The target is a lipocalin family protein from a Kofleriaceae bacterium, possibly one domain of it: MSRLVRFAVAAALTPLALTAAACGDDPSPLLGVWQVTAHTANPAGCDAEGPAVAEPPFIKFIEGEFFGQEFVERVDCTSATMCDEGGNLFGELYTEDIPNGLRSSIYASSGDSTACVLSGSRADATIVNGVLRIEKRSYASGTLAGVTCEPETAEAMLATLPCVELEVTTGTKVD

The starting design is a 72-residue minibinder: MNYKDYFISEHKVIFIKGRPIARALVRNKDDLSDPKILDVRLPDISSDSDRERLEKYAKNKLEEYKDFFERR

Predicted complex (target, then binder):
Amino acid sequence: MSRLVRFAVAAALTPLALTAAACGDDPSPLLGVWQVTAHTANPAGCDAEGPAVAEPPFIKFIEGEFFGQEFVERVDCTSATMCDEGGNLFGELYTEDIPNGLRSSIYASSGDSTACVLSGSRADATIVNGVLRIEKRSYASGTLAGVTCEPETAEAMLATLPCVELEVTTGTKVD
Amino acid sequence: MNYKDYFISEHKVIFIKGRPIARALVRNKDDLSDPKILDVRLPDISSDSDRERLEKYAKNKLEEYKDFFERR
Repeated sequence: MSRLVRFAVAAALTPLALTAAACGDDPSPLLGVWQVTAHTANPAGCDAEGPAVAEPPFIKFIEGEFFGQEFVERVDCTSATMCDEGGNLFGELYTEDIPNGLRSSIYASSGDSTACVLSGSRADATIVNGVLRIEKRSYASGTLAGVTCEPETAEAMLATLPCVELEVTTGTKVD
Repeated sequence: MNYKDYFISEHKVIFIKGRPIARALVRNKDDLSDPKILDVRLPDISSDSDRERLEKYAKNKLEEYKDFFERR
């Protein structure tokens, strides 16, 4: 996953297709072990961070492939060297590039076209000035009628769904 | 007090328009006769060797979302 590497391609410098084959391979800077320095949750909405809540003292991001997609998975750790890497897949799977990091998204629907609740979440894991920040926003509609009740509708409408919970985790890299 | 305790009575992975969906029947413990369908979109499957991992992921995400239609 390439970081925002600026290449000042000033002119029609297209040194052929060779550059396209190589540029996307850099390992994510998220990979590795982070000491959790704060974790908050606001279950009443997304306008502000909530109070502190319990969190594993460390987390680790590991690289893998799942269902034909490359991903970065977050796992919990009880210490800098003891992490739950045993394939439990309970963590967030990060597959989308965003500025300074990666995004994990999930979409869900409950009910049918006469009474449908659409929901989803986005967790943005970024590194700025060496500090890891994970902002996870959860979204849910009220009960809707007249919609196609499926997860793809939730994805299409996510920007219009109420944001009902914000969780924030911060950390520093363990070397 | 919360009167709406929900649980998953059954689930399966289905495909809709070629995309894998985890589908559950979610029931209220106080009213077993009114199941609701919960669908969660799963990562795309590229091979059969990923099927077991997909099923495990599906169960975990359905459990995460089984009562999400209530405000926390």

The site centers on an exposed strand of the target, which pairs with the binder's third strand: binder I37, D39 and R41 form backbone hydrogen bonds with target G111, S109 and Y107. On one side lie the target's P151 and the acidic E150, E152 and E155. On the other, the binder's helix covers target F90, L93, I106, A108 and V117, while the loop leading into that helix meets target F66 and F67. Every structure here is a prediction, and every statement about binding is drawn from those predictions without any measurement.

The first trial, I16→R + R41→Y + F68→V, leaves predicted binding about the same. Binder R16 forms salt bridges with target E150 and E152. Y41 keeps the strand pairing and lies against target Y107, P151 and E152, but gives up the arginine's salt bridge to E155. On the helix, the small V68 loses the phenylalanine's fit against target S119, S138, Y139 and A140. Gains and losses may cancel, and the starting design stays.

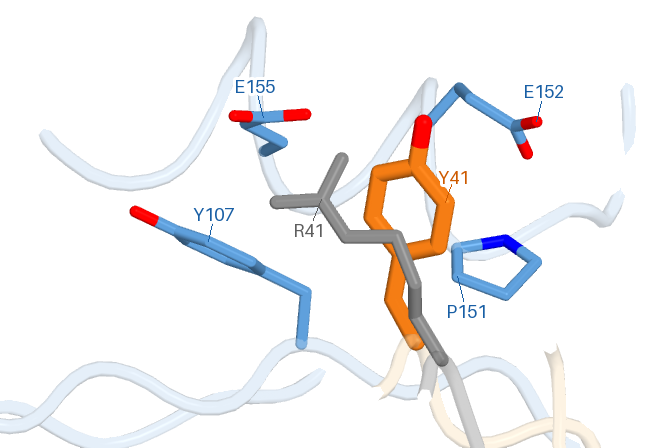
R41→Y with target Y107, P151, E152 and E155; in the close-ups the old side chain is gray, the new one orange and target residues blue. These views use one predicted model apiece and draw its polar contacts as dashes; the description keeps to bonds found in a majority of the models.

R41→L alone gives a large predicted gain. The binder's leucine keeps the backbone hydrogen bond to target Y107 and the contacts with Y107 and P151, while the salt bridge to E155 disappears. Elsewhere, binder F68 picks up target E165. A compact hydrophobic side chain probably suits the tyrosine and proline rings better than a long, charged one, despite the acids nearby. This becomes the best design so far.

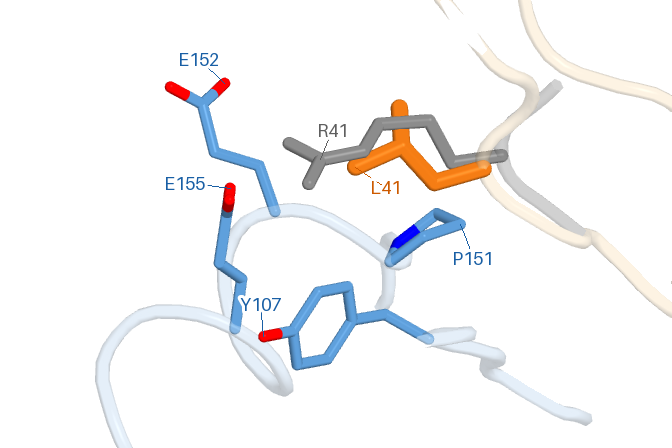
R41→L with target Y107, P151, E152 and E155.

P43→V, in the binder loop after the third strand, scores far below that design. The proline has no steady target contact here, yet with valine the complex can no longer be modelled reliably. Lost contacts do not explain this, so the cause may lie in the shape of the loop. Proline stays.

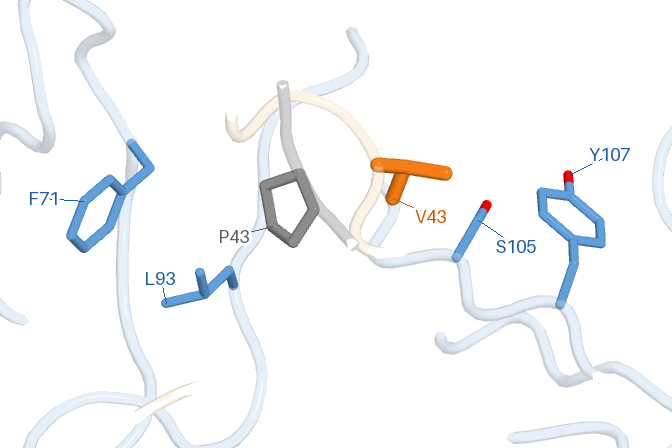
P43→V with target F71, L93, S105 and Y107.

I16→M, on the binder's first strand, makes no clear difference in silico. Methionine rests against target E150, which isoleucine only grazes, but an uncharged side chain presumably gains little from a glutamate. It is not kept.

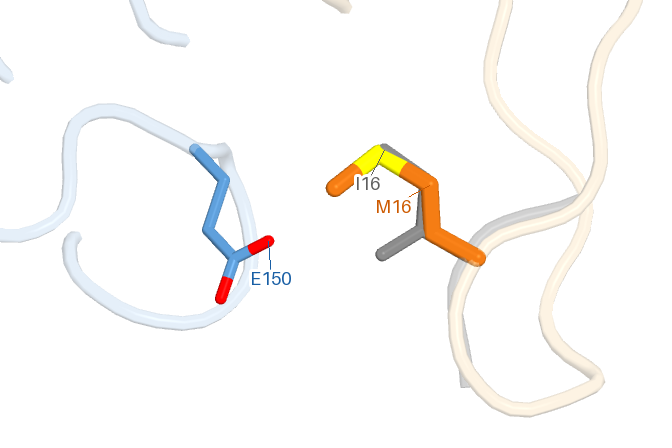
I16→M with target E150.

D39→L is predicted to diminish binding. Binder D39 sits in the middle of the paired strand, bonding through its backbone to target S109 and touching P151. With leucine the binder docks differently, and the residue instead makes a backbone hydrogen bond to target E65 and contacts F66 and F71. The added hydrophobic surface may encourage a competing arrangement, so aspartate is retained.

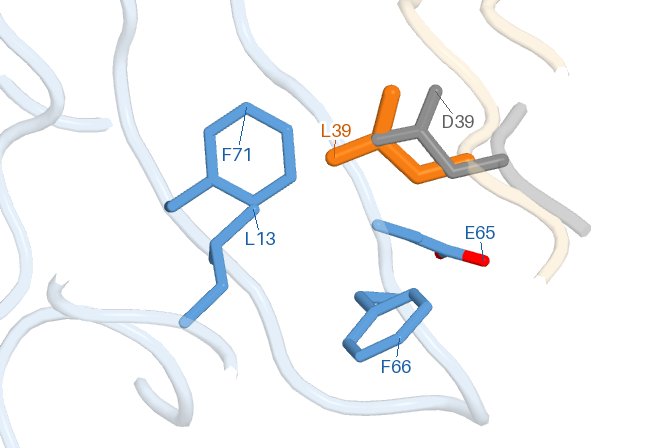
D39→L with target L13, E65, F66 and F71, the old binder laid onto the new pose.

F69→K, near the end of the binder's helix, brings a large predicted loss. The phenylalanine covers target S110, V117 and S119, whereas the lysine variant has no dependable placement on the target. Bringing a charge onto this uncharged patch is a plausible cause. The mutation is dropped.

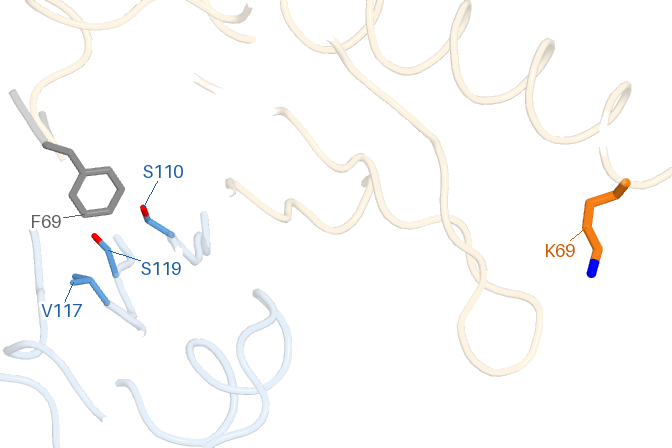
F69→K with target S110, V117 and S119, the variant laid onto the earlier design's pose.

N60→Q outperforms the best design so far in silico. In the middle of the binder's helix, asparagine touches target F90. Glutamine, one methylene longer, also reaches L89 and hydrogen bonds to the backbone of F90. Binder K56 and Y57 settle against F90 too, although Y57 leaves L89 and binder E64 loses its salt bridge to target K136. The extra reach seems to let the amide anchor this target loop, and Q60 is carried forward with L41.

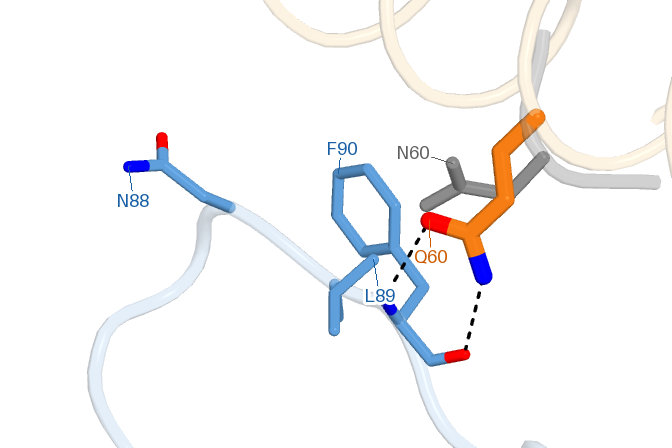
N60→Q with target N88, L89 and F90.

L38→E + L54→I + Y65→F ranks far lower. Binder E38 lies against target S110, which the leucine only brushes. In the helix, I54 loses the leucine's contact with target F67, and F65 keeps target A108 but loses I106. The hydrogen bond from binder Y3 to target S110 also goes, as do the contacts of binder K56 and Q60 with target F90 and L89. The interface loosens in several places, no single mutation can be blamed, and none is kept.

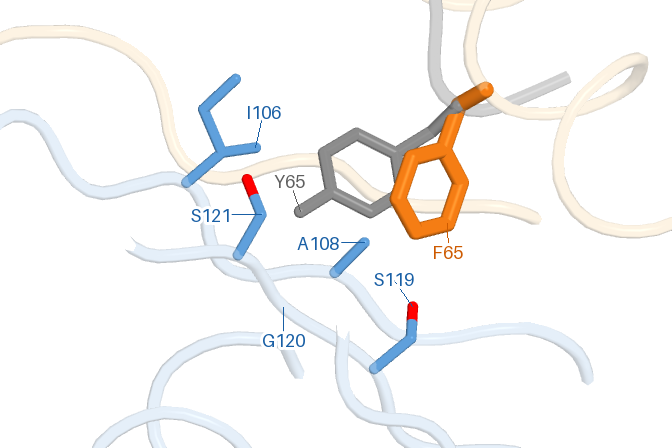
Y65→F with target I106, A108, S119, G120 and S121.

I16→R + P43→V + D44→G is predicted to boost binding. Binder R16 touches target E150 and takes over the salt bridge to E152 from binder R19. Position 43 moves from target F67 to S105 and Y107, extending contact along the target's strand, while G44, like the aspartate before it, only skims the surface. Further along the loop, binder S46 hydrogen bonds to target Q69 and binder S49 to the backbone of target G68, though binder D50 and K56 lose their contacts with target F67 and F90.

Valine at 43 was a large predicted loss by itself, so its surroundings matter. Glycine may give the backbone the freedom to seat it, but R16 arrives at the same time and Q60 is now present, so the credit cannot be assigned. All three mutations join the best design so far.

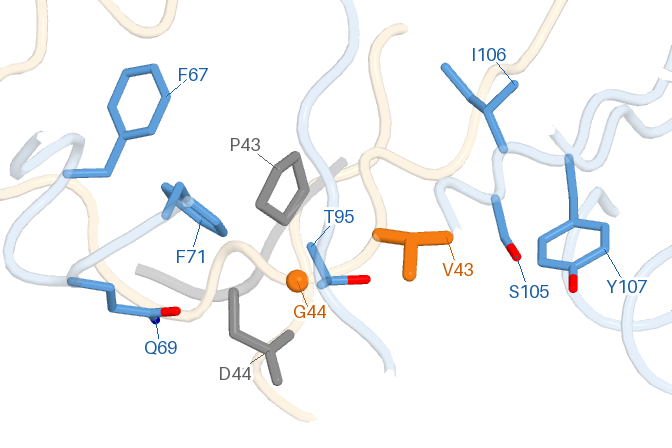
P43→V + D44→G with target F67, Q69, F71, T95, S105, I106 and Y107.

With F69→T, predicted binding holds level. Binder F69 now spans target A108, S110, V117 and S119, and threonine keeps none of these contacts steadily. Meanwhile binder L38 meets target S110, and the binder loop makes backbone hydrogen bonds to target Q69. The ring appears dispensable in this design. That suggests the earlier trouble came from lysine itself, though the interface has also changed since then. F69 stays.

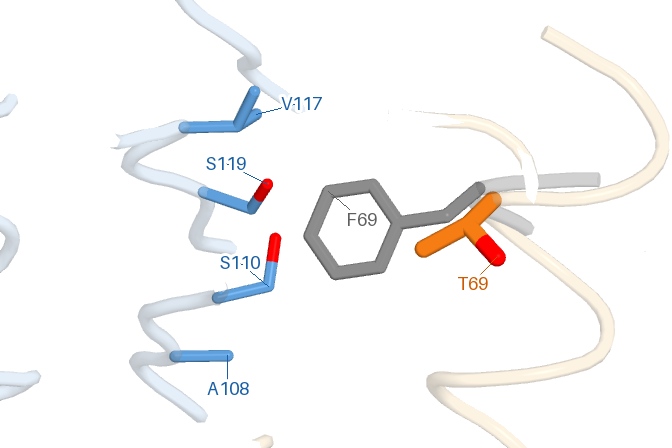
F69→T with target A108, S110, V117 and S119.

R72→Q, at the binder's C-terminus, ranks about the same. A contact with target V164 is exchanged for a hydrogen bond to E165, apparently an even trade at the edge of the interface. Arginine remains.

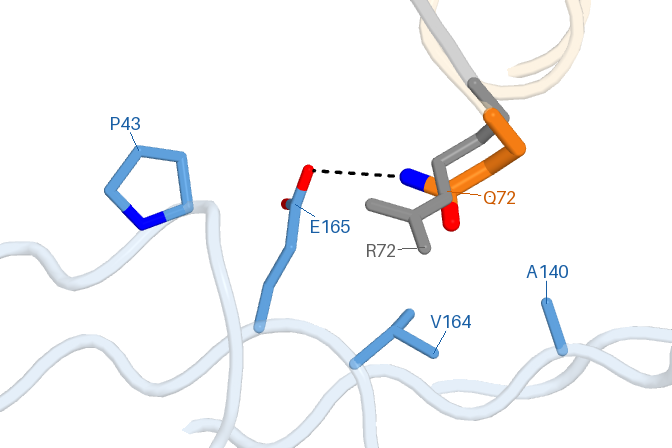
R72→Q with target P43, A140, V164 and E165.

R16→M + I45→P + K56→A badly underperforms in silico. Binder M16 cannot form the salt bridge to target E152, although binder K17 steps in. P45 still touches target F67, and A56 gives up only faint contacts with target N88 and F90. In the loop, binder V43 leaves target S105 and Y107, and binder S46 loses its hydrogen bond to target Q69. Proline's rigid backbone may undo the loop's fit, but its effect is not isolated. The set is discarded.

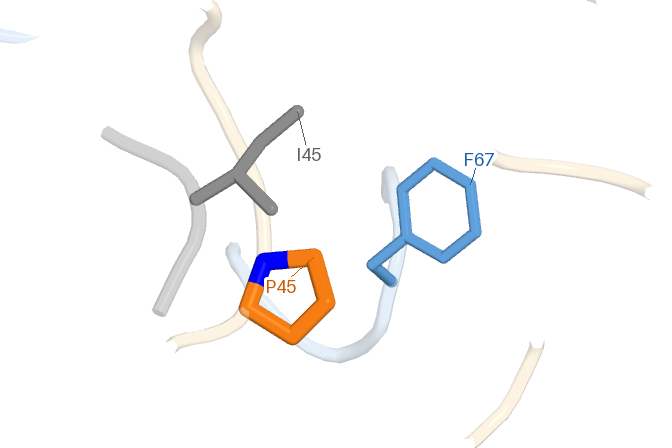
I45→P with target F67, the old binder laid onto the new pose.

I37→L + R53→A + F68→W produces neither a predicted gain nor a loss. Binder L37 keeps the backbone hydrogen bond to target G111, which needs no particular side chain. A53 touches target F67 in place of the arginine's F66 and F90. W68 covers target S138, A140 and V164 as phenylalanine does, and hydrogen bonds to E165, while binder R71 loses its salt bridge to that glutamate. These look like balanced exchanges, and none is adopted.

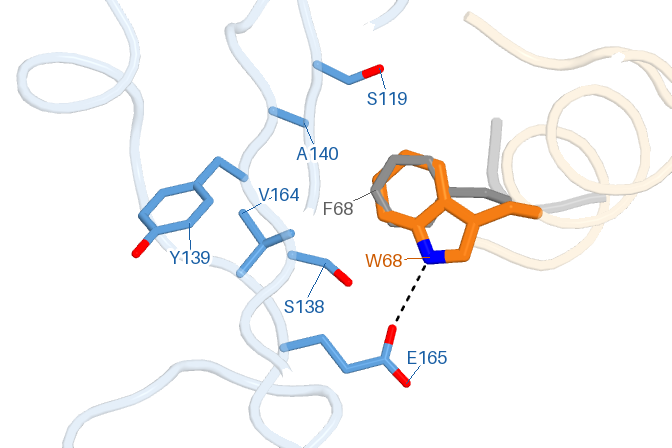
F68→W with target S119, S138, Y139, A140, V164 and E165.

G44→P scores below the best design so far. Neither binder residue does more than graze the target around Q69, but the neighbors shift. Binder V43 loses target S105 and gains L93, binder I45 gains target F66, and binder V40 leaves target I106. Replacing the most flexible residue with the most constrained probably pulls the loop out of its preferred shape. Glycine is retained.

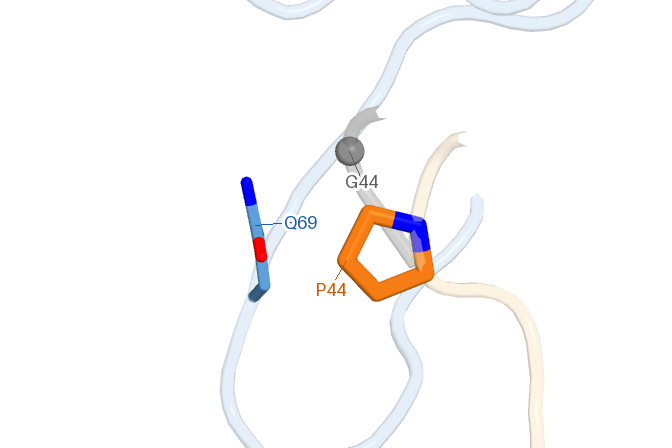
G44→P with target Q69, the old binder laid onto the new pose.

D30→E has no clear effect on predicted binding. This binder loop position makes no steady target contact with either acid, so a longer side chain has little to offer. The design is left as it is.

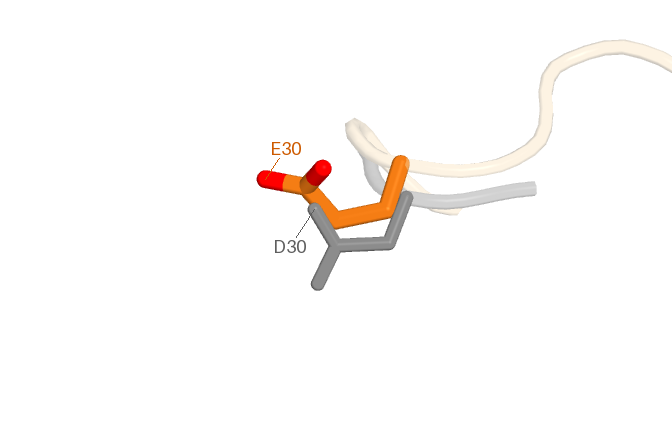
D30→E, with no target residue close enough to be drawn.

Y65→I ranks alongside the best design so far. On the binder's helix, isoleucine preserves the contacts with target I106 and A108 but lacks the tyrosine's hydrogen bond to S121. That bond seems to contribute little, and the mutation is not carried forward.

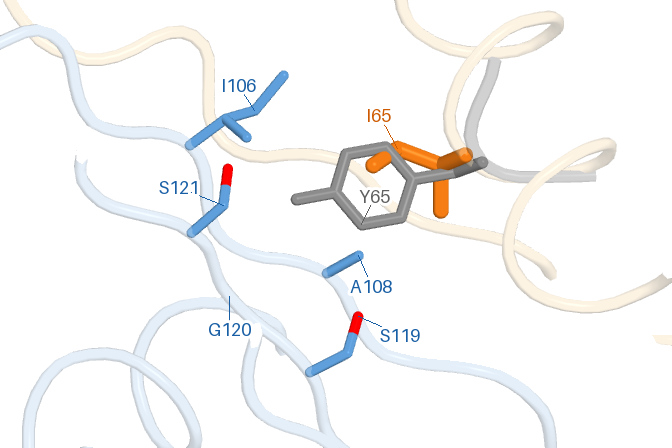
Y65→I with target I106, A108, S119, G120 and S121.

Y65→T is likewise neutral in silico. The smaller threonine hardly reaches target I106 and A108, while the binder loop rearranges its hydrogen bonds around target F67 and Q69. Such tolerance hints that the earlier large loss involving Y65→F owed more to L38→E or L54→I, although phenylalanine was never tried alone. Tyrosine stays.

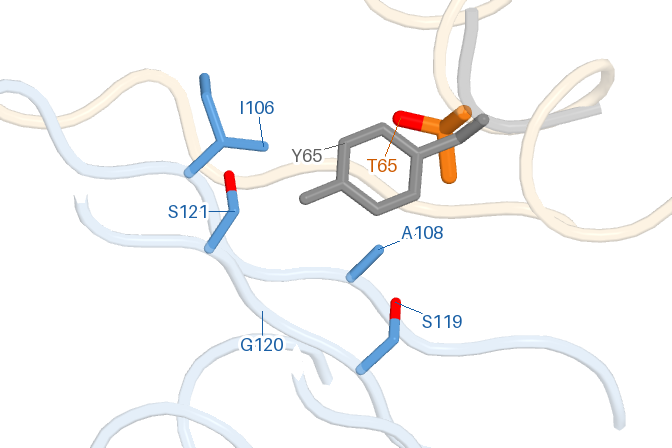
Y65→T with target I106, A108, S119, G120 and S121.

S46→Q neither boosts nor diminishes predicted binding. In the binder loop, serine hydrogen bonds to target Q69, and glutamine lies against the same residue and bonds to it through the backbone. One polar link seems to serve as well as the other, so serine remains.

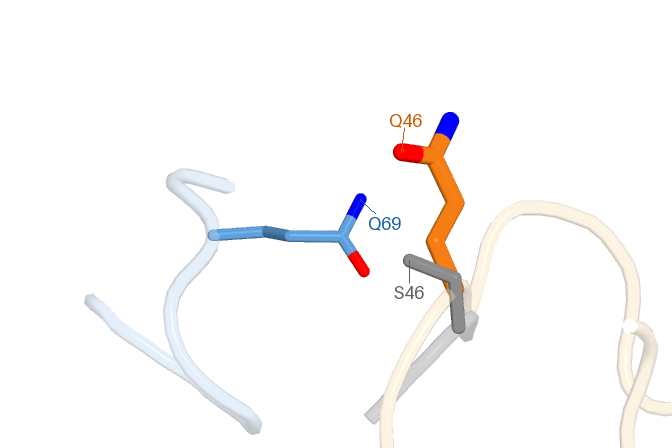
S46→Q with target Q69.

The best design overall carries I16→R + R41→L + P43→V + D44→G + N60→Q. It ranks far higher than the start, and its interface is predicted with confidence. Its sequence is: MNYKDYFISEHKVIFRKGRPIARALVRNKDDLSDPKILDVLLVGISSDSDRERLEKYAKQKLEEYKDFFERR

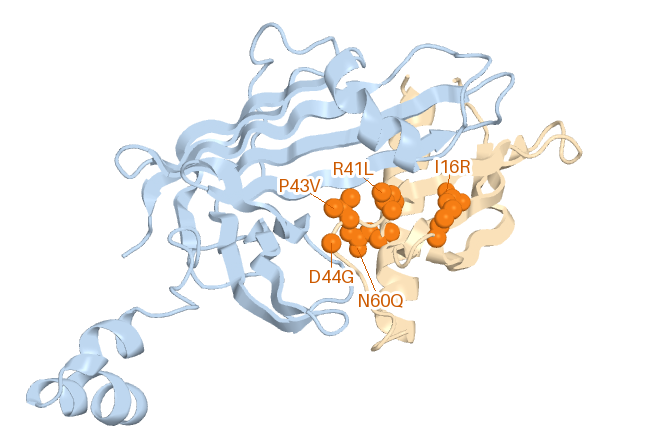
The final complex, with the target in pale blue, the binder in pale orange and the side chains that differ from the start as orange spheres.

Against this target, the predictions favor a binder that pairs a strand with target Y107, S109 and G111 through binder positions 41, 39 and 37. Position 41 does best with a compact hydrophobic residue, leucine, against target Y107 and P151. Position 39 prefers aspartate to leucine, which changes the docking. On the helix, glutamine at 60 has the reach to bond to the backbone of target F90, while binder L54 and Y57 cover target F67.

The predictions also favor valine at binder position 43 together with glycine at 44 and arginine at 16, the last facing target E150 and E152. These are supported as a set, and valine alone is to be avoided. So are proline at 44 and lysine at 69, and the combinations that include proline at 45 or glutamate at 38 with isoleucine at 54 call for caution. Binder positions 30, 46, 65 and 72 leave more freedom, and position 69 accepts a small uncharged residue, all with little change in predicted binding.